Biochemist: The target is an archaeal SufE family protein, with this sequence: MALSYLKEMQEALIGLEPREMLGELIEIGKGLSQLPEELCSDDNRVSGCVSEVHIIAHLDRHGNIIYEGRADSLIVRGYLAILITALSGMKPQEIVQHAEKEVMRFTSETNITVSMIQSRANAFSNVFKKMIKLAGAL

The starting minibinder is: SDAEEVARLVGLSKQKLKEKEFKASAKFANQALALTTDPDVQKQIRALLRQIFRAVRRNAASQ

Computed backbone of the complex, before any changes:
Amino acid sequence: MALSYLKEMQEALIGLEPREMLGELIEIGKGLSQLPEELCSDDNRVSGCVSEVHIIAHLDRHGNIIYEGRADSLIVRGYLAILITALSGMKPQEIVQHAEKEVMRFTSETNITVSMIQSRANAFSNVFKKMIKLAGAL
Amino acid sequence: SDAEEVARLVGLSKQKLKEKEFKASAKFANQALALTTDPDVQKQIRALLRQIFRAVRRNAASQ
């Protein structure tokens, strides 16, 4: 269910030119309700990112994961917001077992990293890896 | 002709968008995009893709 959002986003993005895709990421990033600064710590900072990114995860009353995050870069924030929407609501075990393949496919097939500088591509990879690690700890 | 098939696929894409069948809508738009070499038509189809993308976002936000 939650991964259907990622497939719909992928199909719509795959036909856009890189500048158009980056513009859409910026608009998504502007809309993210960000993790408050007082909740940001070294423990929830994504390692390996030039820009500052923080992510936390917790379970709702039904055992579904809820992600929250903050990112300085609007493009990285846009990617983070897409993943928060796609992965929140899943069981942590589903994320650990299945999400990596779907996120990797989304990222590669949209060419979201092909036209980007290396630091941005690294940030996308490390954001996603952090989200999987958080799910594995729950 | 390719122009006729492009117009048909764009029409299907818009119909699927109205029905909130977002993946199918985007697939039809991308099929149309692959058939045309006209830059003005490509621009129109990419505007449709952005419309679909934003509709996916709005639909997710309403859930």

Structural biologist: Every structure and outcome we discuss is predicted by computation rather than measured.

Biochemist: What does E19A do in the binder's first helix?

Structural biologist: The score is essentially unchanged. Neither glutamate nor alanine makes a lasting contact with the target, so the starting sequence remains the working design.

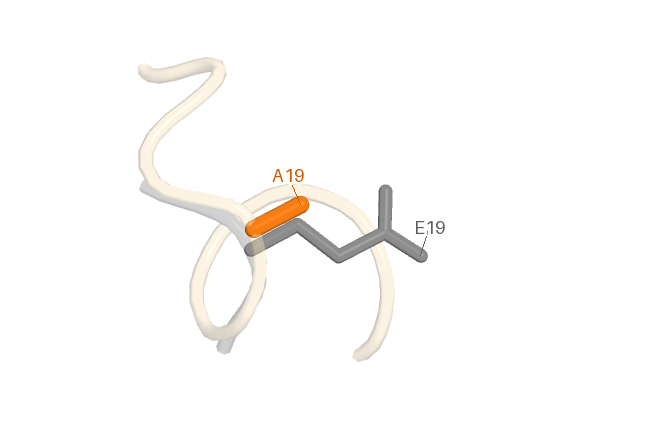
E19A, with no target residue near enough to draw; close-ups show old side chains in gray, new ones in orange and target residues in blue. Dashes in these pictures mark polar contacts in a single prediction; some don't hold up in repeat predictions, and the text doesn't count them.

Biochemist: What about R46A, V56D and A60V, all in the third helix?

Structural biologist: That mutant is computed to be highly unfavorable, and its placement on the target is unreliable. In the working design, R46 forms a salt bridge with the target's E17, hydrogen-bonds to its G15 backbone and rests against E20. Alanine can form neither bond. V56D puts an acid where valine met the target's Y5, E8 and M9, and A60V adds bulk beside Y5. Any of these could contribute.

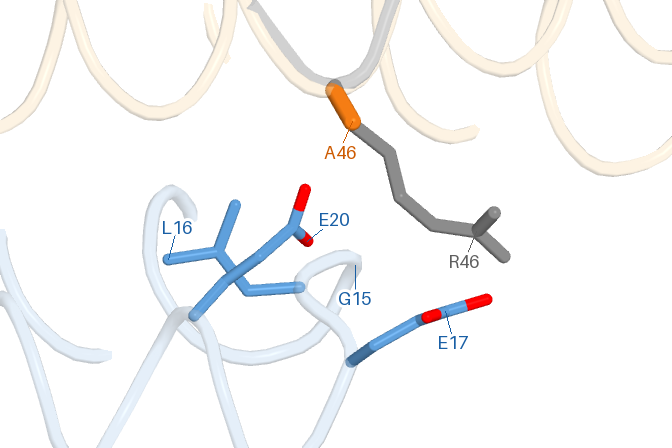
R46A near target G15, L16, E17 and E20, with the mutant laid onto the earlier design's pose.

Biochemist: And V56I on its own?

Structural biologist: It is superior by the score and becomes the working design. Isoleucine touches the same target residues, Y5, E8 and M9, and its extra carbon may fill that largely nonpolar patch better. The binder's N30, already bonded to the backbone of target E11, also gains another hydrogen bond to that residue.

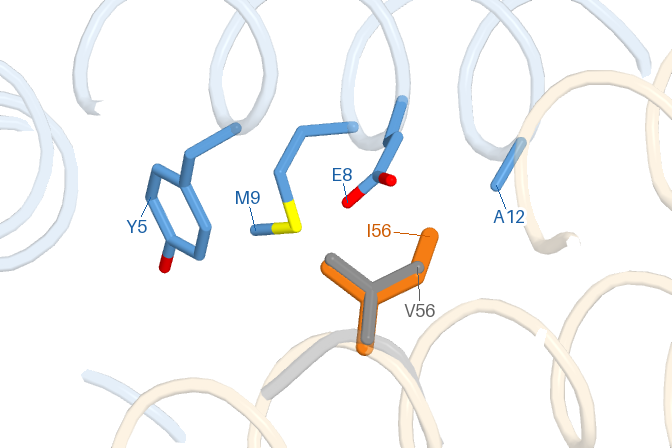
V56I beside target Y5, E8, M9 and A12.

Biochemist: Suppose we reverse a charge with R46E.

Structural biologist: The result is far inferior by the score, with no dependable pose. This time a single change is responsible. Glutamate cannot donate arginine's hydrogen bond to the target's G15 backbone, and it would face the acidic E17 and E20. Lost attraction and new repulsion probably both matter. R46 stays.

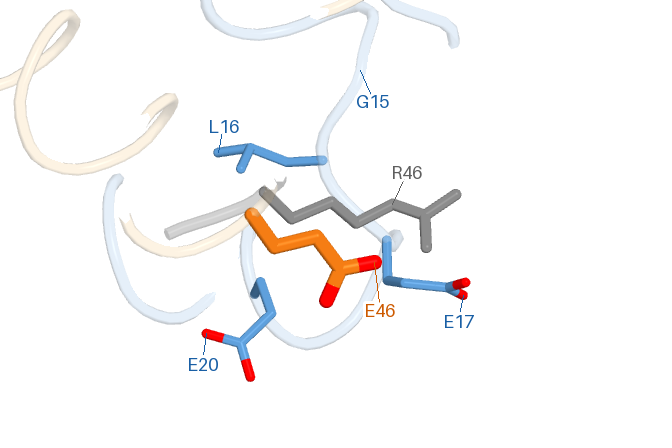
R46E with target G15, L16, E17 and E20.

Biochemist: How do N30Q, R54Y and R57D fare together?

Structural biologist: They are computed to be very unfavorable, and the binding arrangement becomes uncertain. N30Q lengthens the side chain that bonded to target E11, R54Y removes the charge paired with target E24, and R57D puts a short acid where arginine lay against target M9 and I28. Losing two positive charges opposite an acidic surface seems costly, but I can't apportion the blame.

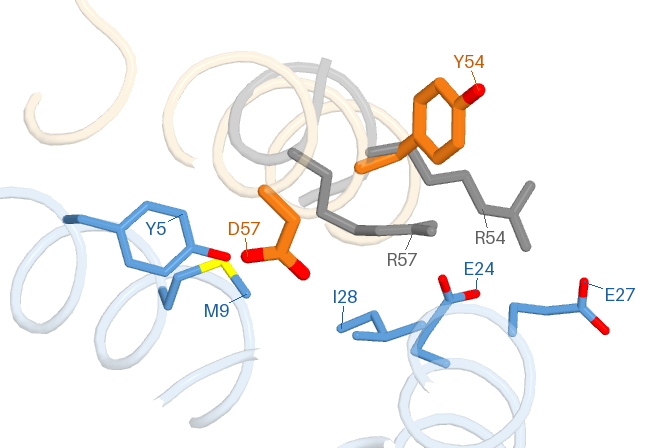
R57D and R54Y near target Y5, M9, E24, E27 and I28, with the mutant laid onto the earlier design's pose.

Biochemist: F22L, A26G and I52V each make a side chain smaller. What happens?

Structural biologist: By the score, this mutant is much inferior. In the second helix, F22 lay against the target's E8, and A26 against E11 and A12. Leucine only grazes E8, and glycine only grazes E11. V52 makes firmer contact with A12 than isoleucine did, but N30 loses its extra bond and R57 leaves M9. The second helix probably fits less closely, and glycine may also destabilize it.

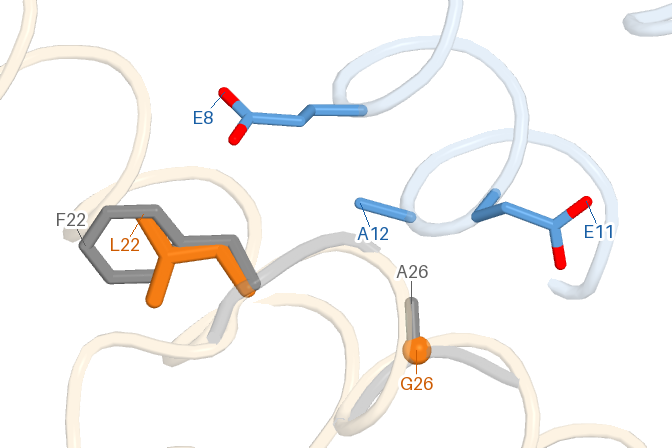
A26G and F22L opposite target E8, E11 and A12.

Biochemist: What comes of K23N, R46V and A60G?

Structural biologist: The combination is computed to be strongly unfavorable and has no trustworthy pose. K23 only brushed the target, whereas A60 rested on its Y5, and glycine removes that methyl group. Valine at 46 cannot reproduce arginine's bonds to target E17 and G15. That fits the earlier substitutions there, though it isn't isolated here.

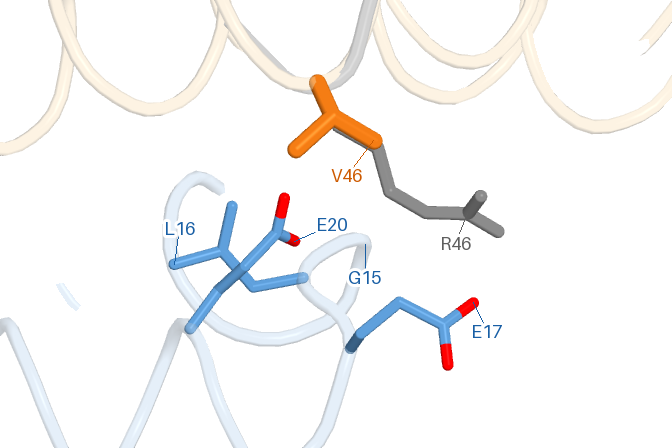
R46V near target G15, L16, E17 and E20, with the mutant laid onto the earlier design's pose.

Biochemist: And F22N with F53W and R57E?

Structural biologist: That mutant is inferior by a wide margin in the score. N22 gives up the contact with target E8. F53 sat centrally, against the target's M9, A12, L13, E24 and I28; tryptophan loses A12, reaches E27 and hydrogen-bonds to E24. E57 trades M9 and I28 for a hydrogen bond to target Y5. The binder's R50 gains a salt bridge with E24 but leaves L16, and N30 loses its extra bond. The new polar contacts apparently don't repay the lost packing.

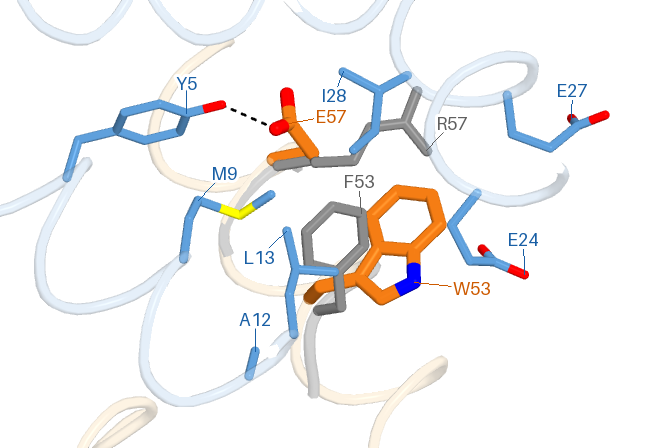
F53W and R57E among target Y5, M9, A12, L13, E24, E27 and I28.

Biochemist: Where do K23R, I56T and R57F leave us?

Structural biologist: About level by the score, so the working design still carries only V56I. F57 keeps the target's M9 and I28 and extends to A81, I82 and T85, while the binder's R50 and R54 engage target E24 more. However, T56 loses Y5, and R23, resting on target K7 and E8, brings its positive charge close to that lysine's. Gains and losses may cancel.

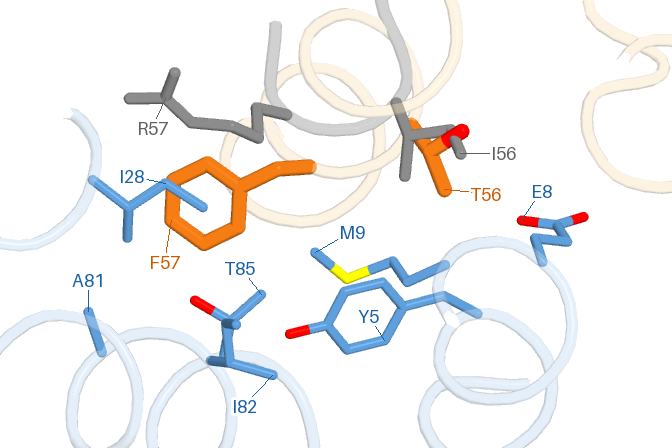
R57F and I56T with target Y5, E8, M9, I28, A81, I82 and T85.

Biochemist: Does Q15E in the binder make a difference?

Structural biologist: It is computed to be roughly neutral and isn't kept. This first-helix position has no persistent target contact before or after, so the added charge has no obvious partner.

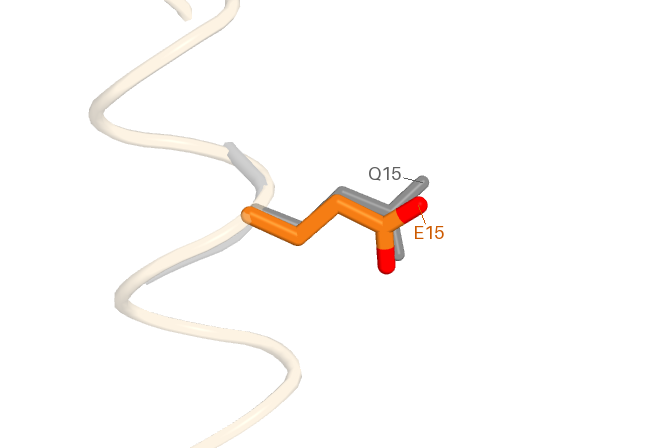
Q15E, with no target residue near enough to draw.

Biochemist: What about E19A now that V56I is present?

Structural biologist: Again the score hardly moves. Position 19 still sits away from the target, and the working design keeps its glutamate.

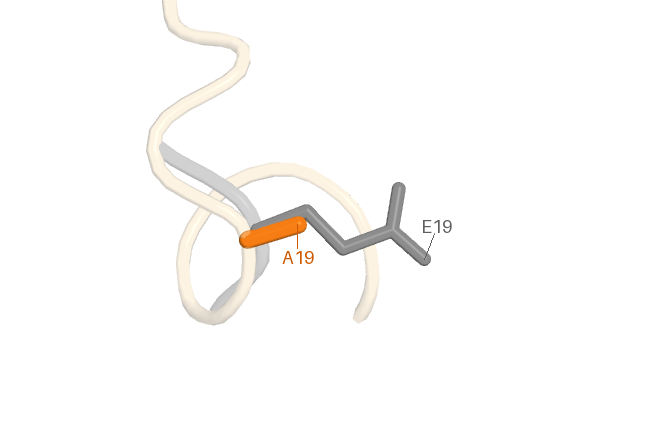
E19A, with no target residue within drawing range.

Biochemist: How does the mutant with N30D, L49F and F53M do?

Structural biologist: It is computed to be markedly unfavorable, with a pose too uncertain to interpret. Aspartate would put a negative charge beside target E11 and lose asparagine's hydrogen-bond donor. L49 lay against the target's small A12 and G15, where a ring might not fit, and methionine replaces the central phenylalanine with a flexible chain. These explanations remain untested individually.

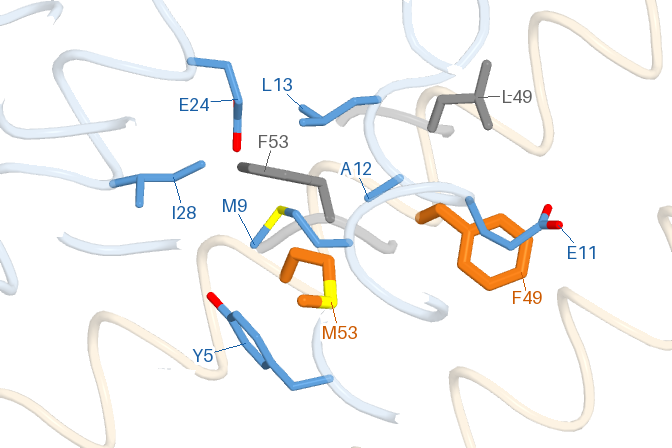
F53M and L49F near target Y5, M9, E11, A12, L13, E24 and I28.

Biochemist: What do K23V, R57Q and A61Q give?

Structural biologist: This set is computed to be favorable, and all three join V56I in the working design. V23 settles against target E8, which lysine only skimmed, and removes a positive charge near target K7. Q57 gives up M9, keeps I28 and hydrogen-bonds to Y5. Position 61 makes no stable contact with either side chain. The binder's L49 gains target L16, while N30 loses its extra bond, so that bond appears dispensable. No one change can claim the credit.

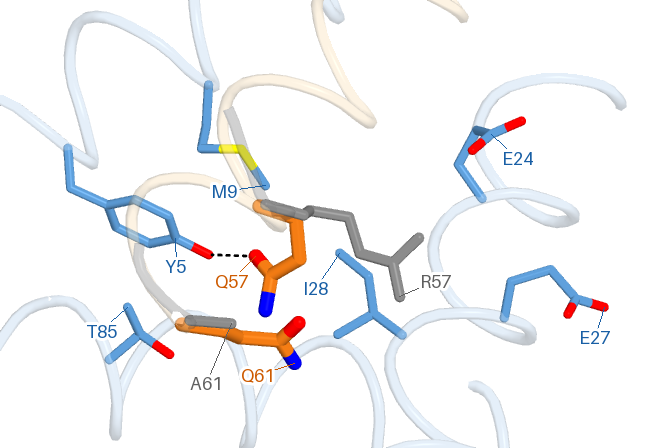
R57Q and A61Q with target Y5, M9, E24, E27, I28 and T85.

Biochemist: And if we add K27Y, Q57Y and A60L?

Structural biologist: The mutant is greatly inferior by the score. Y27 scarcely reaches target E11, where lysine made good contact. Y57 exchanges the bond to Y5 for one to T85 and touches I28 and I82, while L60 spreads from Y5 onto T85 and A86. The binder's R54 gains packing on target E24, but L49 loses L16 and F53 loses A12. The added bulk may shift the helix, gaining at the edge and losing in the middle.

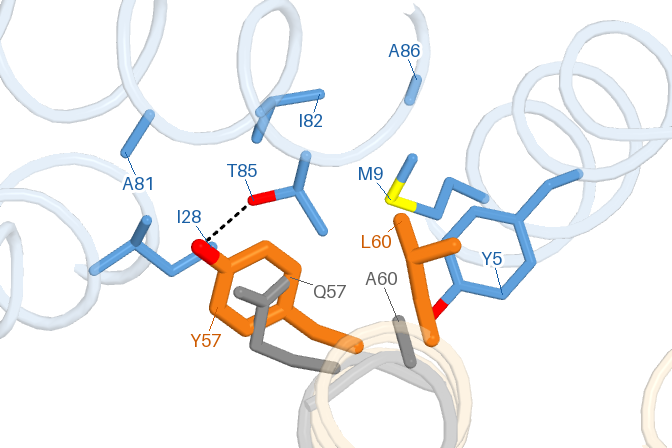
Q57Y and A60L beside target Y5, M9, I28, A81, I82, T85 and A86.

Biochemist: What about F22N, F53I and I56E?

Structural biologist: Together they are computed to be heavily unfavorable. N22 hardly touches target E8. I53 keeps M9, A12 and L13 and adds L16, but loses E24 and I28. E56 retains isoleucine's neighbors while placing a negative charge close to the target's E8. Repulsion and a partly buried acid are plausible costs, alongside the lost ring at 22.

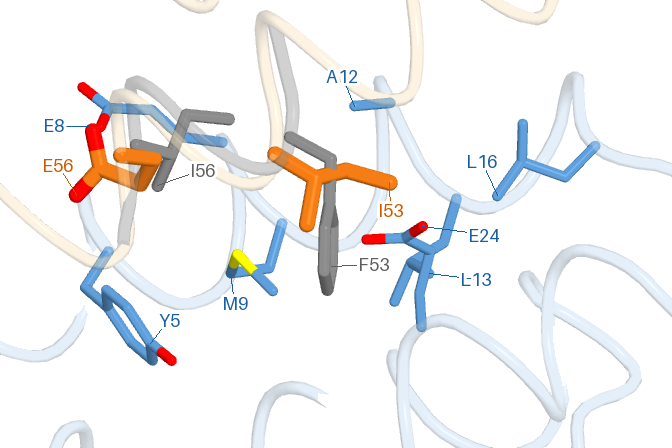
F53I and I56E among target Y5, E8, M9, A12, L13, L16 and E24.

Biochemist: And F53L alone?

Structural biologist: By the score it is superior, so it enters the working design. Leucine keeps the target's M9, A12, L13 and E24 and lets go of I28. The contacts don't explain the gain, though a smaller nonpolar side chain may seat more comfortably.

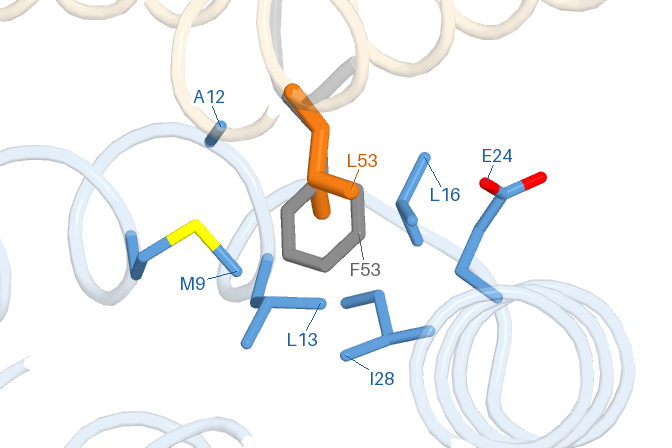
F53L with target M9, A12, L13, L16, E24 and I28.

Biochemist: Which design is best overall?

Structural biologist: The one carrying K23V, F53L, I56 from V56I, R57Q and A61Q. It is far superior to the start by the score, and its interface is predicted with confidence.

Its sequence is: SDAEEVARLVGLSKQKLKEKEFVASAKFANQALALTTDPDVQKQIRALLRQILRAIQRNAQSQ

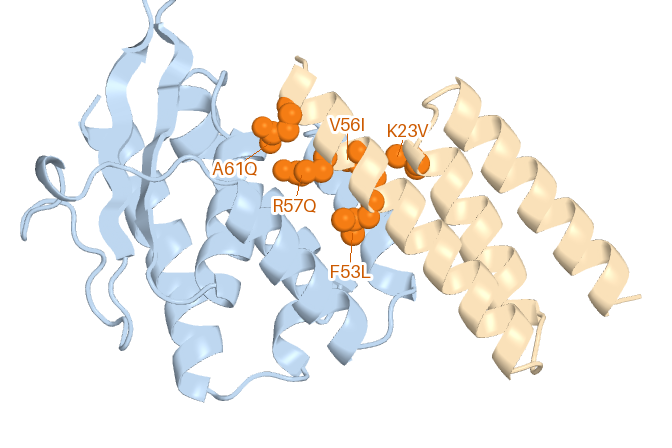
The whole final complex, with the target in pale blue, the binder in pale orange and side chains that differ from the start as orange spheres.

Biochemist: So what does this target want from a binder?

Structural biologist: The predictions favor a nonpolar center with positive charges alongside, carried mainly by the binder's third helix. Leucine at 53 covers target M9, A12 and L13, isoleucine at 56 meets Y5, E8 and M9, and L49 lies over G15 and L16. R46 bonds to the target's E17 and G15 backbone, while R50 and R54 pair with E20 and E24. Q57 and a small A60 meet Y5. From the second helix, F22, V23, A26, K27 and L33 line the target from K7 to G15, with N30 bonding to the E11 backbone.

Single changes support arginine over glutamate at 46, isoleucine over valine at 56 and leucine over phenylalanine at 53, while 15 and 19 seem to matter little. More tentatively, because the evidence comes from combined changes, the predictions argue against acids at 30, 56 or 57, losing the ring at 22, glycine at 26 or 60, and extra bulk at 49, 53 or 60.